Client: The target is a 2Fe-2S iron-sulfur cluster binding domain-containing protein from Pseudomonadota.

Target sequence: MPNVTFSSPLLSHPVTIFTADEESSNVLALAEAHRIPLPHVCGRGECGDCMIDVLTLSGKLLGSILTEKEKARLSAAGKMTPEDIRLAEAKDIAPRYRLACQFVPRYEDVLVKFSGRPGDA

Starting minibinder: HHLRKIKKILQKALKKLKKLMKKAGMSLTKVHEIMRMADKATTIDEMKNVRAYILVLSAEDFPDFAMDFNAKFKAEYIKWKKSQ

Predicted structure:
């Protein structure tokens, strides 16, 4: 039952979404459903506008598997290094910066920060 | 009962966070504001708001504190939900 807390200069106060155990929505879908103004355009990991900074509140940051598309987009933005990729693949350690449309928390509670500027976590 | 325990968890966490911030030489303005919010909180929704402020204030600088607090709140929140 992951709790997702959103923090941003665009919010007057932080907001926590208390999800159900079978919730499988990515962070962007959760934000849209709850009217959190997370920047986005494509919703498919292509544009990078929905970039977020994620902190775990309950152990390891697990999240959904990184695709080649997401790795390429985050790398192009300077938010993912070859070391981050090696750690994710070898140690199953999720990187801190993700695209909200591609990030699905598993059981970890997370703090999600976004600046409100597209592509600038 | 459960709600009173949740409020106590918030108040204890804020006292501990204030001590951590003071030791680190950080401004105490925000933690004092959140302490006032916690003292006034009477509903579960208000207590969830206080929780969120605690996590935002603490997660980056005091990750072990934030994780411990999150676990304690979550455990008592689950009990409160079951009692509804």
């Amino acid at each position: 039952m992951p709790n997702v807390t959103f923090s941003s200069p665009l919010l007057s106060h932080p907001v926590t979404i208390f999800t159900a155990d079978e919730e499988s929505s990515n962070v962007l879908a959760l934000a849209e459903a709850h009217r959190i103004p997370l920047p986005h355009v494509c919703g498919r990991g292509e544009c990078g506008d929905c970039m977020i900074d994620v902190l775990t509140l309950s152990g390891k940051l697990l999240g959904s598997i990184l695709t080649e598309k997401e790795k390429a987009r985050l790398s192009a933005a300077g938010k993912m290094t070859p070391e981050d990729i090696r750690l994710a693949e070898a140690k199953d350690i999720a990187p801190r910066y993700r695209l909200a449309c591609q990030f699905v928390p598993r059981y970890e509670d997370v703090l999600v920060k976004f600046s409100g500027r597209p592509g600038d976590a | 009962h459960h709600l009173r325990k949740i409020k106590k968890i918030l108040q204890k966490a804020l006292k501990k966070l204030k001590k951590l911030m003071k030791k680190a030489g950080m401004s105490l303005t925000k933690v004092h504001e959140i302490m006032r919010m916690a003292d006034k909180a009477t509903t579960i929704d208000e207590m969830k708001n206080v929780r969120a402020y605690i996590l935002v204030l603490s997660a980056e600088d005091f990750p072990d504190f934030a994780m411990d607090f999150n676990a304690k709140f979550k455990a008592e929140y689950i009990k409160w939900k079951k009692s509804q």

Consultant: Every structure and effect on binding here is a computational prediction, with nothing measured.

Client: Does N49R in the binder's third helix improve recognition of the target?

Consultant: No, predicted recognition is about the same. N49 has no steady contact, while the longer arginine reaches target H13 and hydrogen bonds to it. That brings no net gain, so N49 stays.

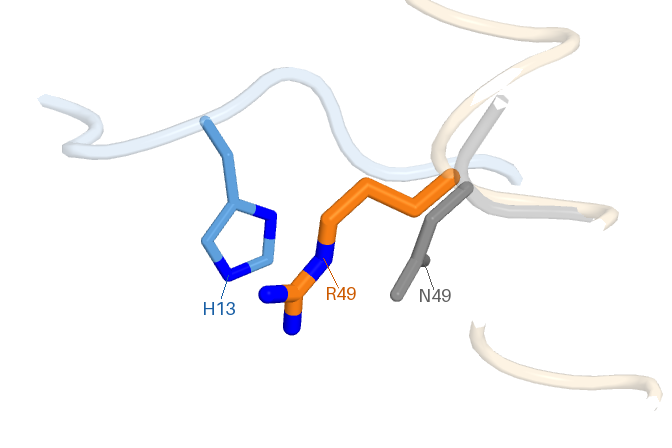
N49R beside target H13, with the old side chain gray, the new one orange and target residues blue. Only one of the repeated predictions is pictured each time, with dashes for its possible hydrogen bonds; some don't hold up in repeat predictions, and the text doesn't count them.

Client: Does A52L/A59N/E60K/K74S tighten or loosen the modelled complex?

Consultant: It loosens it greatly, leaving no reliable pose. Binder E60 had salt bridges to target R96 and K113, which lysine would probably repel. Serine cannot keep the salt bridge from K74, in the fourth helix, to target D109. Positions 52 and 59 also grow, so the cause is not isolated.

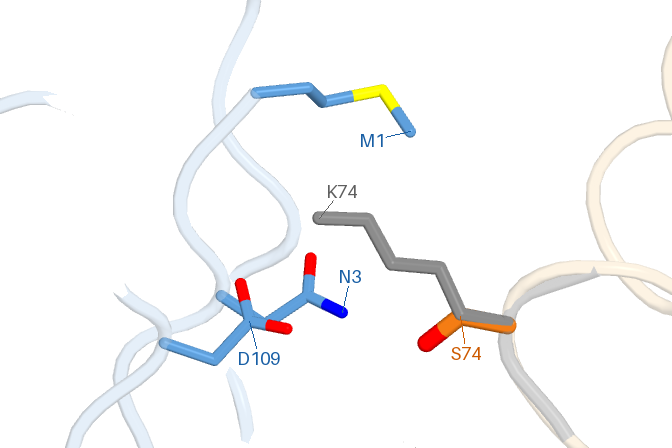
K74S near target M1, N3 and D109, with the variant laid onto the earlier pose.

Client: Could R51Q/L55E/V56A/Y77R give the binder a tighter hold?

Consultant: No, the predicted hold is far looser, and the binder sits differently. Binder R51 and Y77 both lay against target F18; now Q51 meets target P14 and R77 only grazes target S12. Binder E55 trades a nonpolar contact with target L57 for hydrogen bonds to target T16. No single replacement can be blamed.

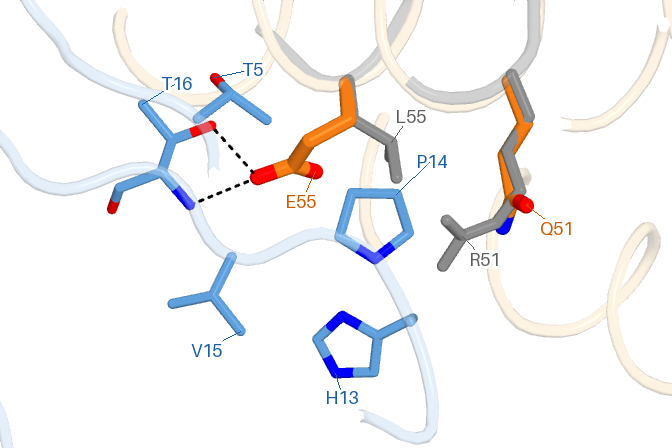
L55E and R51Q near target P14 and T16, with the old binder laid onto the new pose.

Client: Does R51F alone improve recognition?

Consultant: Yes, predicted recognition improves. In the third helix, arginine hydrogen bonded to target T16 and leaned on F18. Phenylalanine gives up that bond and rests against both, suggesting that this patch of target strand suits a nonpolar ring. R51F is carried forward.

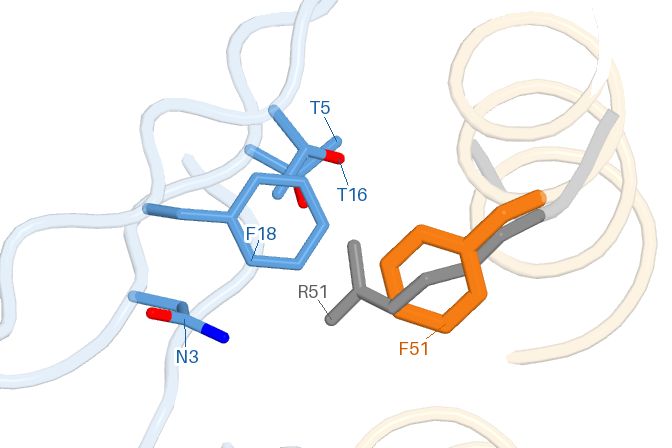
R51F with target T16 and F18.

Client: On that background, does H1N/K48I/A52S/V56A tighten or loosen the complex?

Consultant: It tightens the modelled complex. Binder I48 offers target F18 an uncharged neighbor in place of lysine. Binder S52 still touches target P14 and adds hydrogen bonds to target T16, including its backbone. The smaller A56 keeps target P14 but loses S7, while binder position 1 has no steady contact either way. The credit cannot be divided, and all four join R51F in the best design so far.

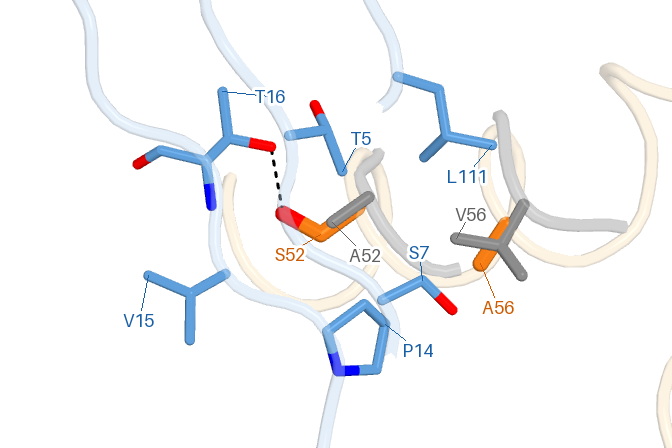
A52S and V56A near target S7, P14 and T16.

Client: Could L55R give a tighter hold?

Consultant: No, the expected hold stays similar. Leucine touches target L57. Arginine keeps that contact, reaches target L111, and hydrogen bonds to target N3, T5 and the V110 backbone, while binder K74 loses its bond to N3. The cost of burying a charge may offset the additions. L55 stays.

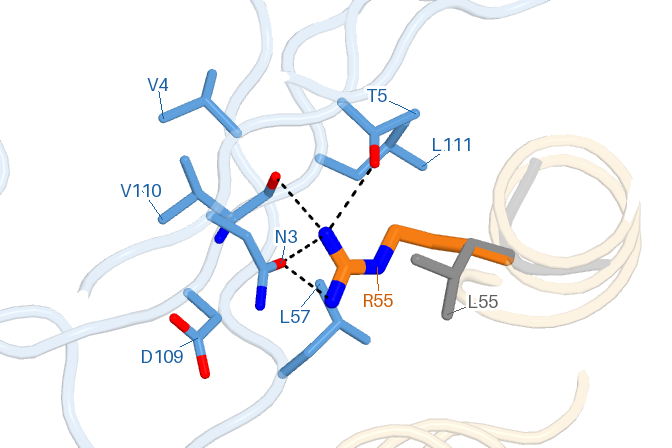
L55R among target N3, T5, L57, V110 and L111.

Client: Does I48N/S52A/A56V/M67Q improve recognition?

Consultant: No, predicted recognition hardly changes. Binder N48 still meets target F18, and Q67 keeps target L57 while losing S58. Alanine at 52 drops the hydrogen bonds to target T16, hinting that they are dispensable. Positions 52 and 56 both still touch target P14. None of these is kept.

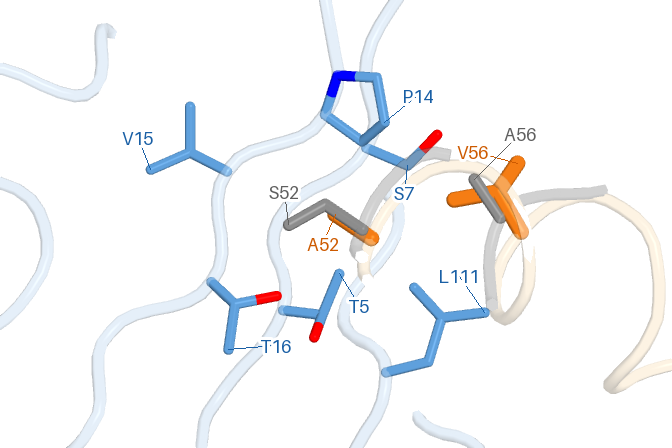
S52A and A56V near target P14 and T16.

Client: Does I48G/L55F/A56G/K74A tighten or loosen the complex?

Consultant: It loosens the modelled complex severely. The glycines give up most of the contact with target F18 at position 48 and the contact with target P14 at 56, and may weaken the helix. Alanine at 74 loses lysine's links to target M1, N3 and D109. Binder F55 touches more of the target than leucine did, yet the set fares badly.

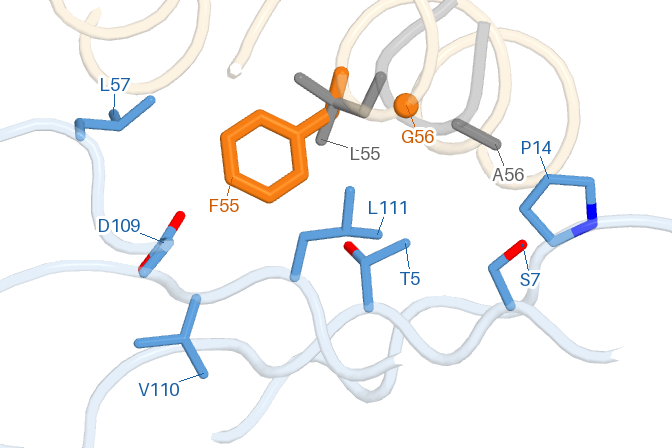
L55F and A56G near target T5, P14, L57 and L111.

Client: Could S52Y give a tighter hold?

Consultant: No, the predicted hold is far looser, with no dependable pose. Serine fits closely against target P14 and T16. A tyrosine ring probably has no room there and keeps the third helix from seating.

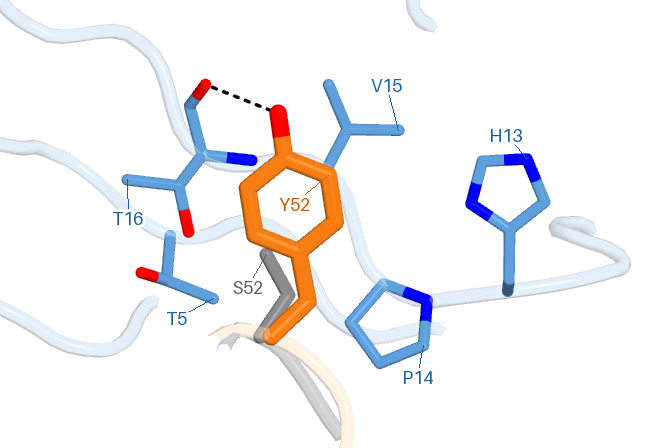
S52Y near target P14, V15 and T16.

Client: Does Q11K/I48L/Y53D/A56V improve recognition?

Consultant: No, predicted recognition is much the same. Binder position 11, in the first helix, makes no steady contact, and L48 preserves the contact with target F18. Binder Y53 lay against target H13 and P14; aspartate loses P14 but hydrogen bonds to H13. Binder V56 adds target S7. The set is tolerated but not adopted.

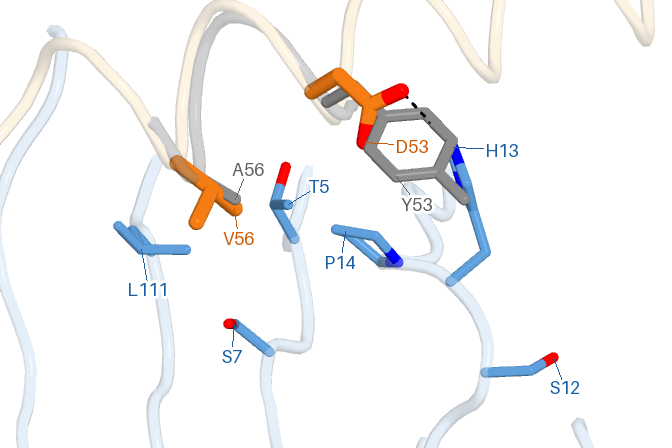
A56V and Y53D near target S7, H13 and P14.

Client: Does S52F tighten or loosen the complex?

Consultant: It loosens the modelled complex drastically, and no credible pose takes the place of serine's fit against target P14 and T16. Phenylalanine lacks tyrosine's hydroxyl and fares as poorly, which points to the ring's bulk.

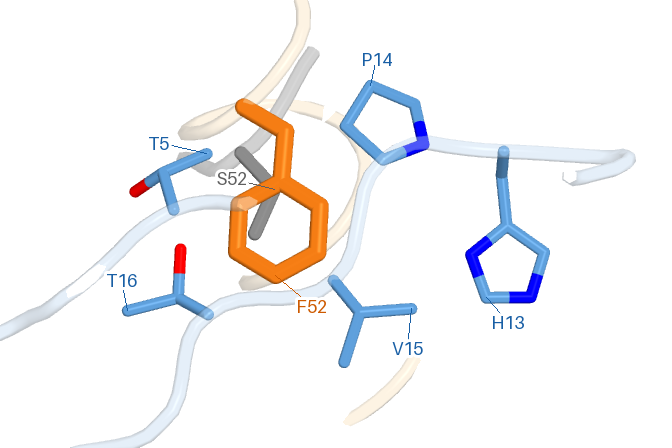
S52F near target P14, V15 and T16.

Client: Could I48A/S52T/E60A/K74Q give a tighter hold?

Consultant: No, the expected hold is far looser. Binder A48 still touches target F18, and T52 keeps a hydrogen bond to target T16, though not to its backbone. Binder A60 loses the salt bridges to target R96 and K113, while Q74 retains only the bond to target N3. Losing both charged anchors is a plausible cause, though not an isolated one.

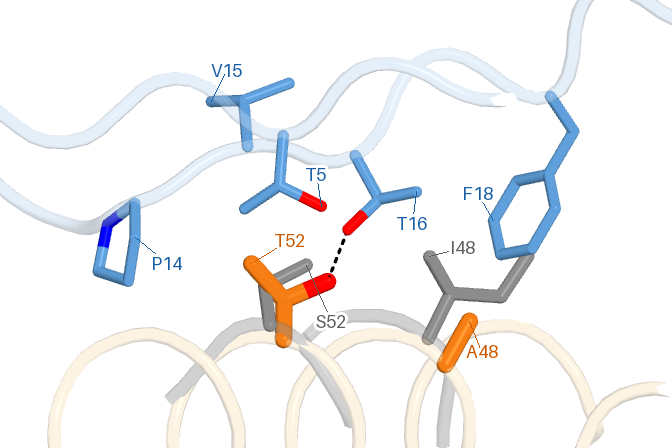
S52T and I48A near target P14, T16 and F18.

Client: Does Y77F improve recognition?

Consultant: No, predicted recognition is essentially unaffected. Either ring, on the fourth helix, rests against target M1 and F18, so the hydroxyl appears to add little. Y77 stays.

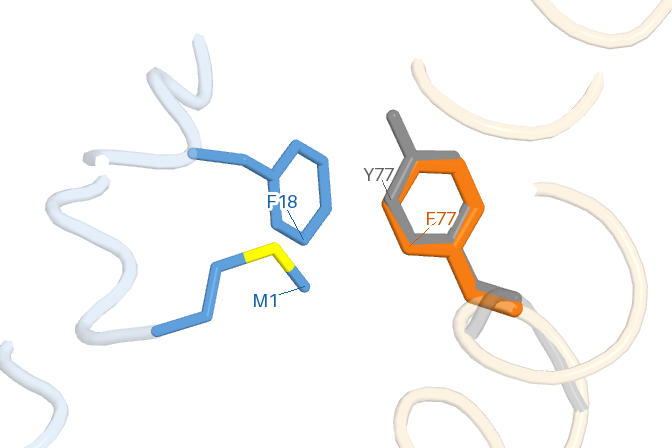
Y77F with target M1 and F18.

Client: Does A56V alone tighten or loosen the complex?

Consultant: Neither; the modelled complex is about as tight. Valine keeps target P14 and regains S7. Either small nonpolar residue seems to fit, so alanine probably did not drive the earlier gain. A56 stays.

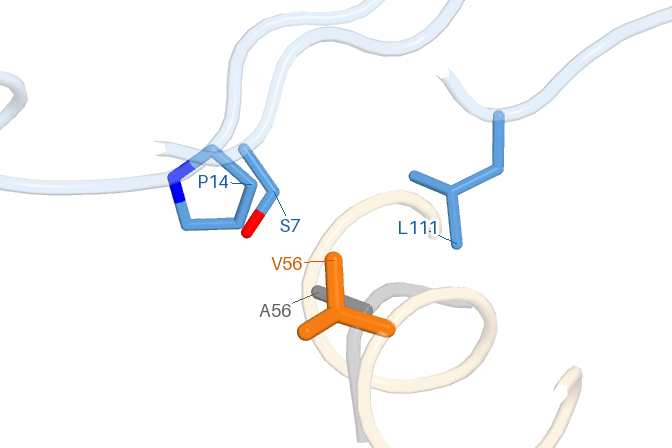
A56V with target S7, P14 and L111.

Client: Could S52A alone give a tighter hold?

Consultant: No, the predicted hold stays similar. Alanine loses the hydrogen bonds to target T16 but nestles against target P14 and V15. Small size appears to matter more here than hydrogen bonding. S52 stays.

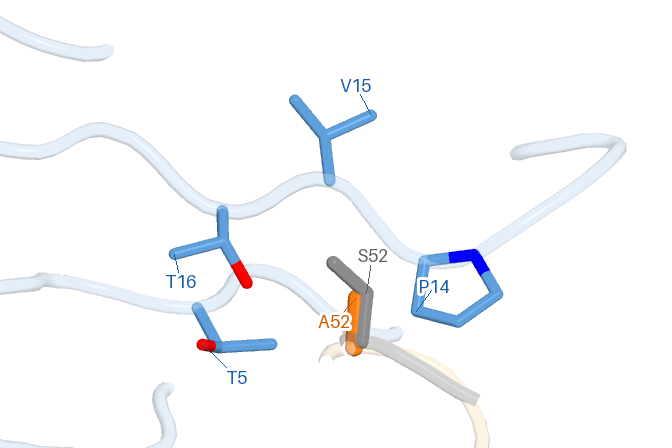
S52A with target P14, V15 and T16.

Client: Does I48W improve recognition?

Consultant: No, predicted recognition worsens. Tryptophan keeps isoleucine's contact with target F18 and adds a hydrogen bond to the target T16 backbone. However, binder F51 loses F18, and binder N70 loses its bond to target N3. The large ring may crowd out a useful neighbor.

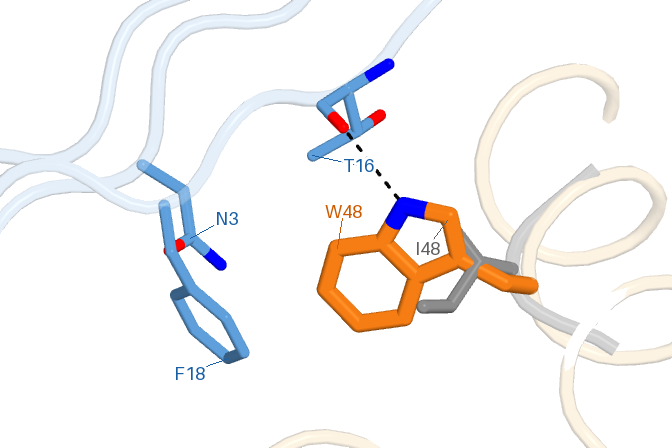
I48W with target N3, T16 and F18.

Client: Does I48L/S52Y/L55M/A59I tighten or loosen the complex?

Consultant: It loosens the modelled complex greatly, and no trustworthy pose emerges. Tyrosine at 52 did that alone, so it could account for the result. That leaves little to learn about M55, where leucine met target L57, or I59, where alanine only brushed the target.

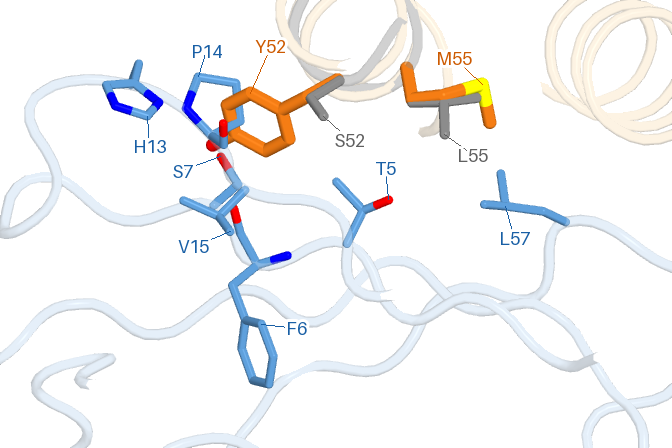
S52Y and L55M near target P14, V15 and L57, with the variant laid onto the earlier pose.

Client: Which design comes out best overall?

Consultant: The one carrying H1N/K48I/R51F/A52S/V56A. It is predicted to bind far better than the start, with a confidently modelled interface.

Final sequence: NHLRKIKKILQKALKKLKKLMKKAGMSLTKVHEIMRMADKATTIDEMINVFSYILALSAEDFPDFAMDFNAKFKAEYIKWKKSQ

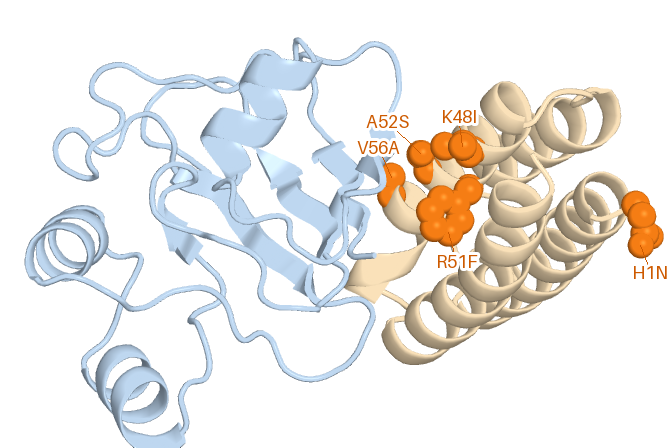
The final complex, with the target pale blue, the binder pale orange and side chains that differ from the start as orange spheres.

Client: What does this target want from a binder?

Consultant: The predictions favor nonpolar cover for target F18 from the third and fourth helices. Phenylalanine at binder 51 is the only replacement that helps on its own. Position 77 takes tyrosine or phenylalanine, and 48 suits a medium side chain such as isoleucine, with leucine and asparagine tolerated in combinations.

Against target P14, they favor small residues: serine or alanine at binder 52, and alanine or valine at 56. Binder L55, M67 and N70 meet target L57, with some latitude at 55 and 67. They also favor keeping binder E60 opposite target R96 and K113, and binder K74 opposite target D109, although those two were only changed alongside other replacements.

Avoid aromatic rings at 52, tryptophan at 48, and sets of replacements that strip away those charges. Extra hydrogen bonds, such as those from arginine at 49 or 55, bring no predicted gain by themselves.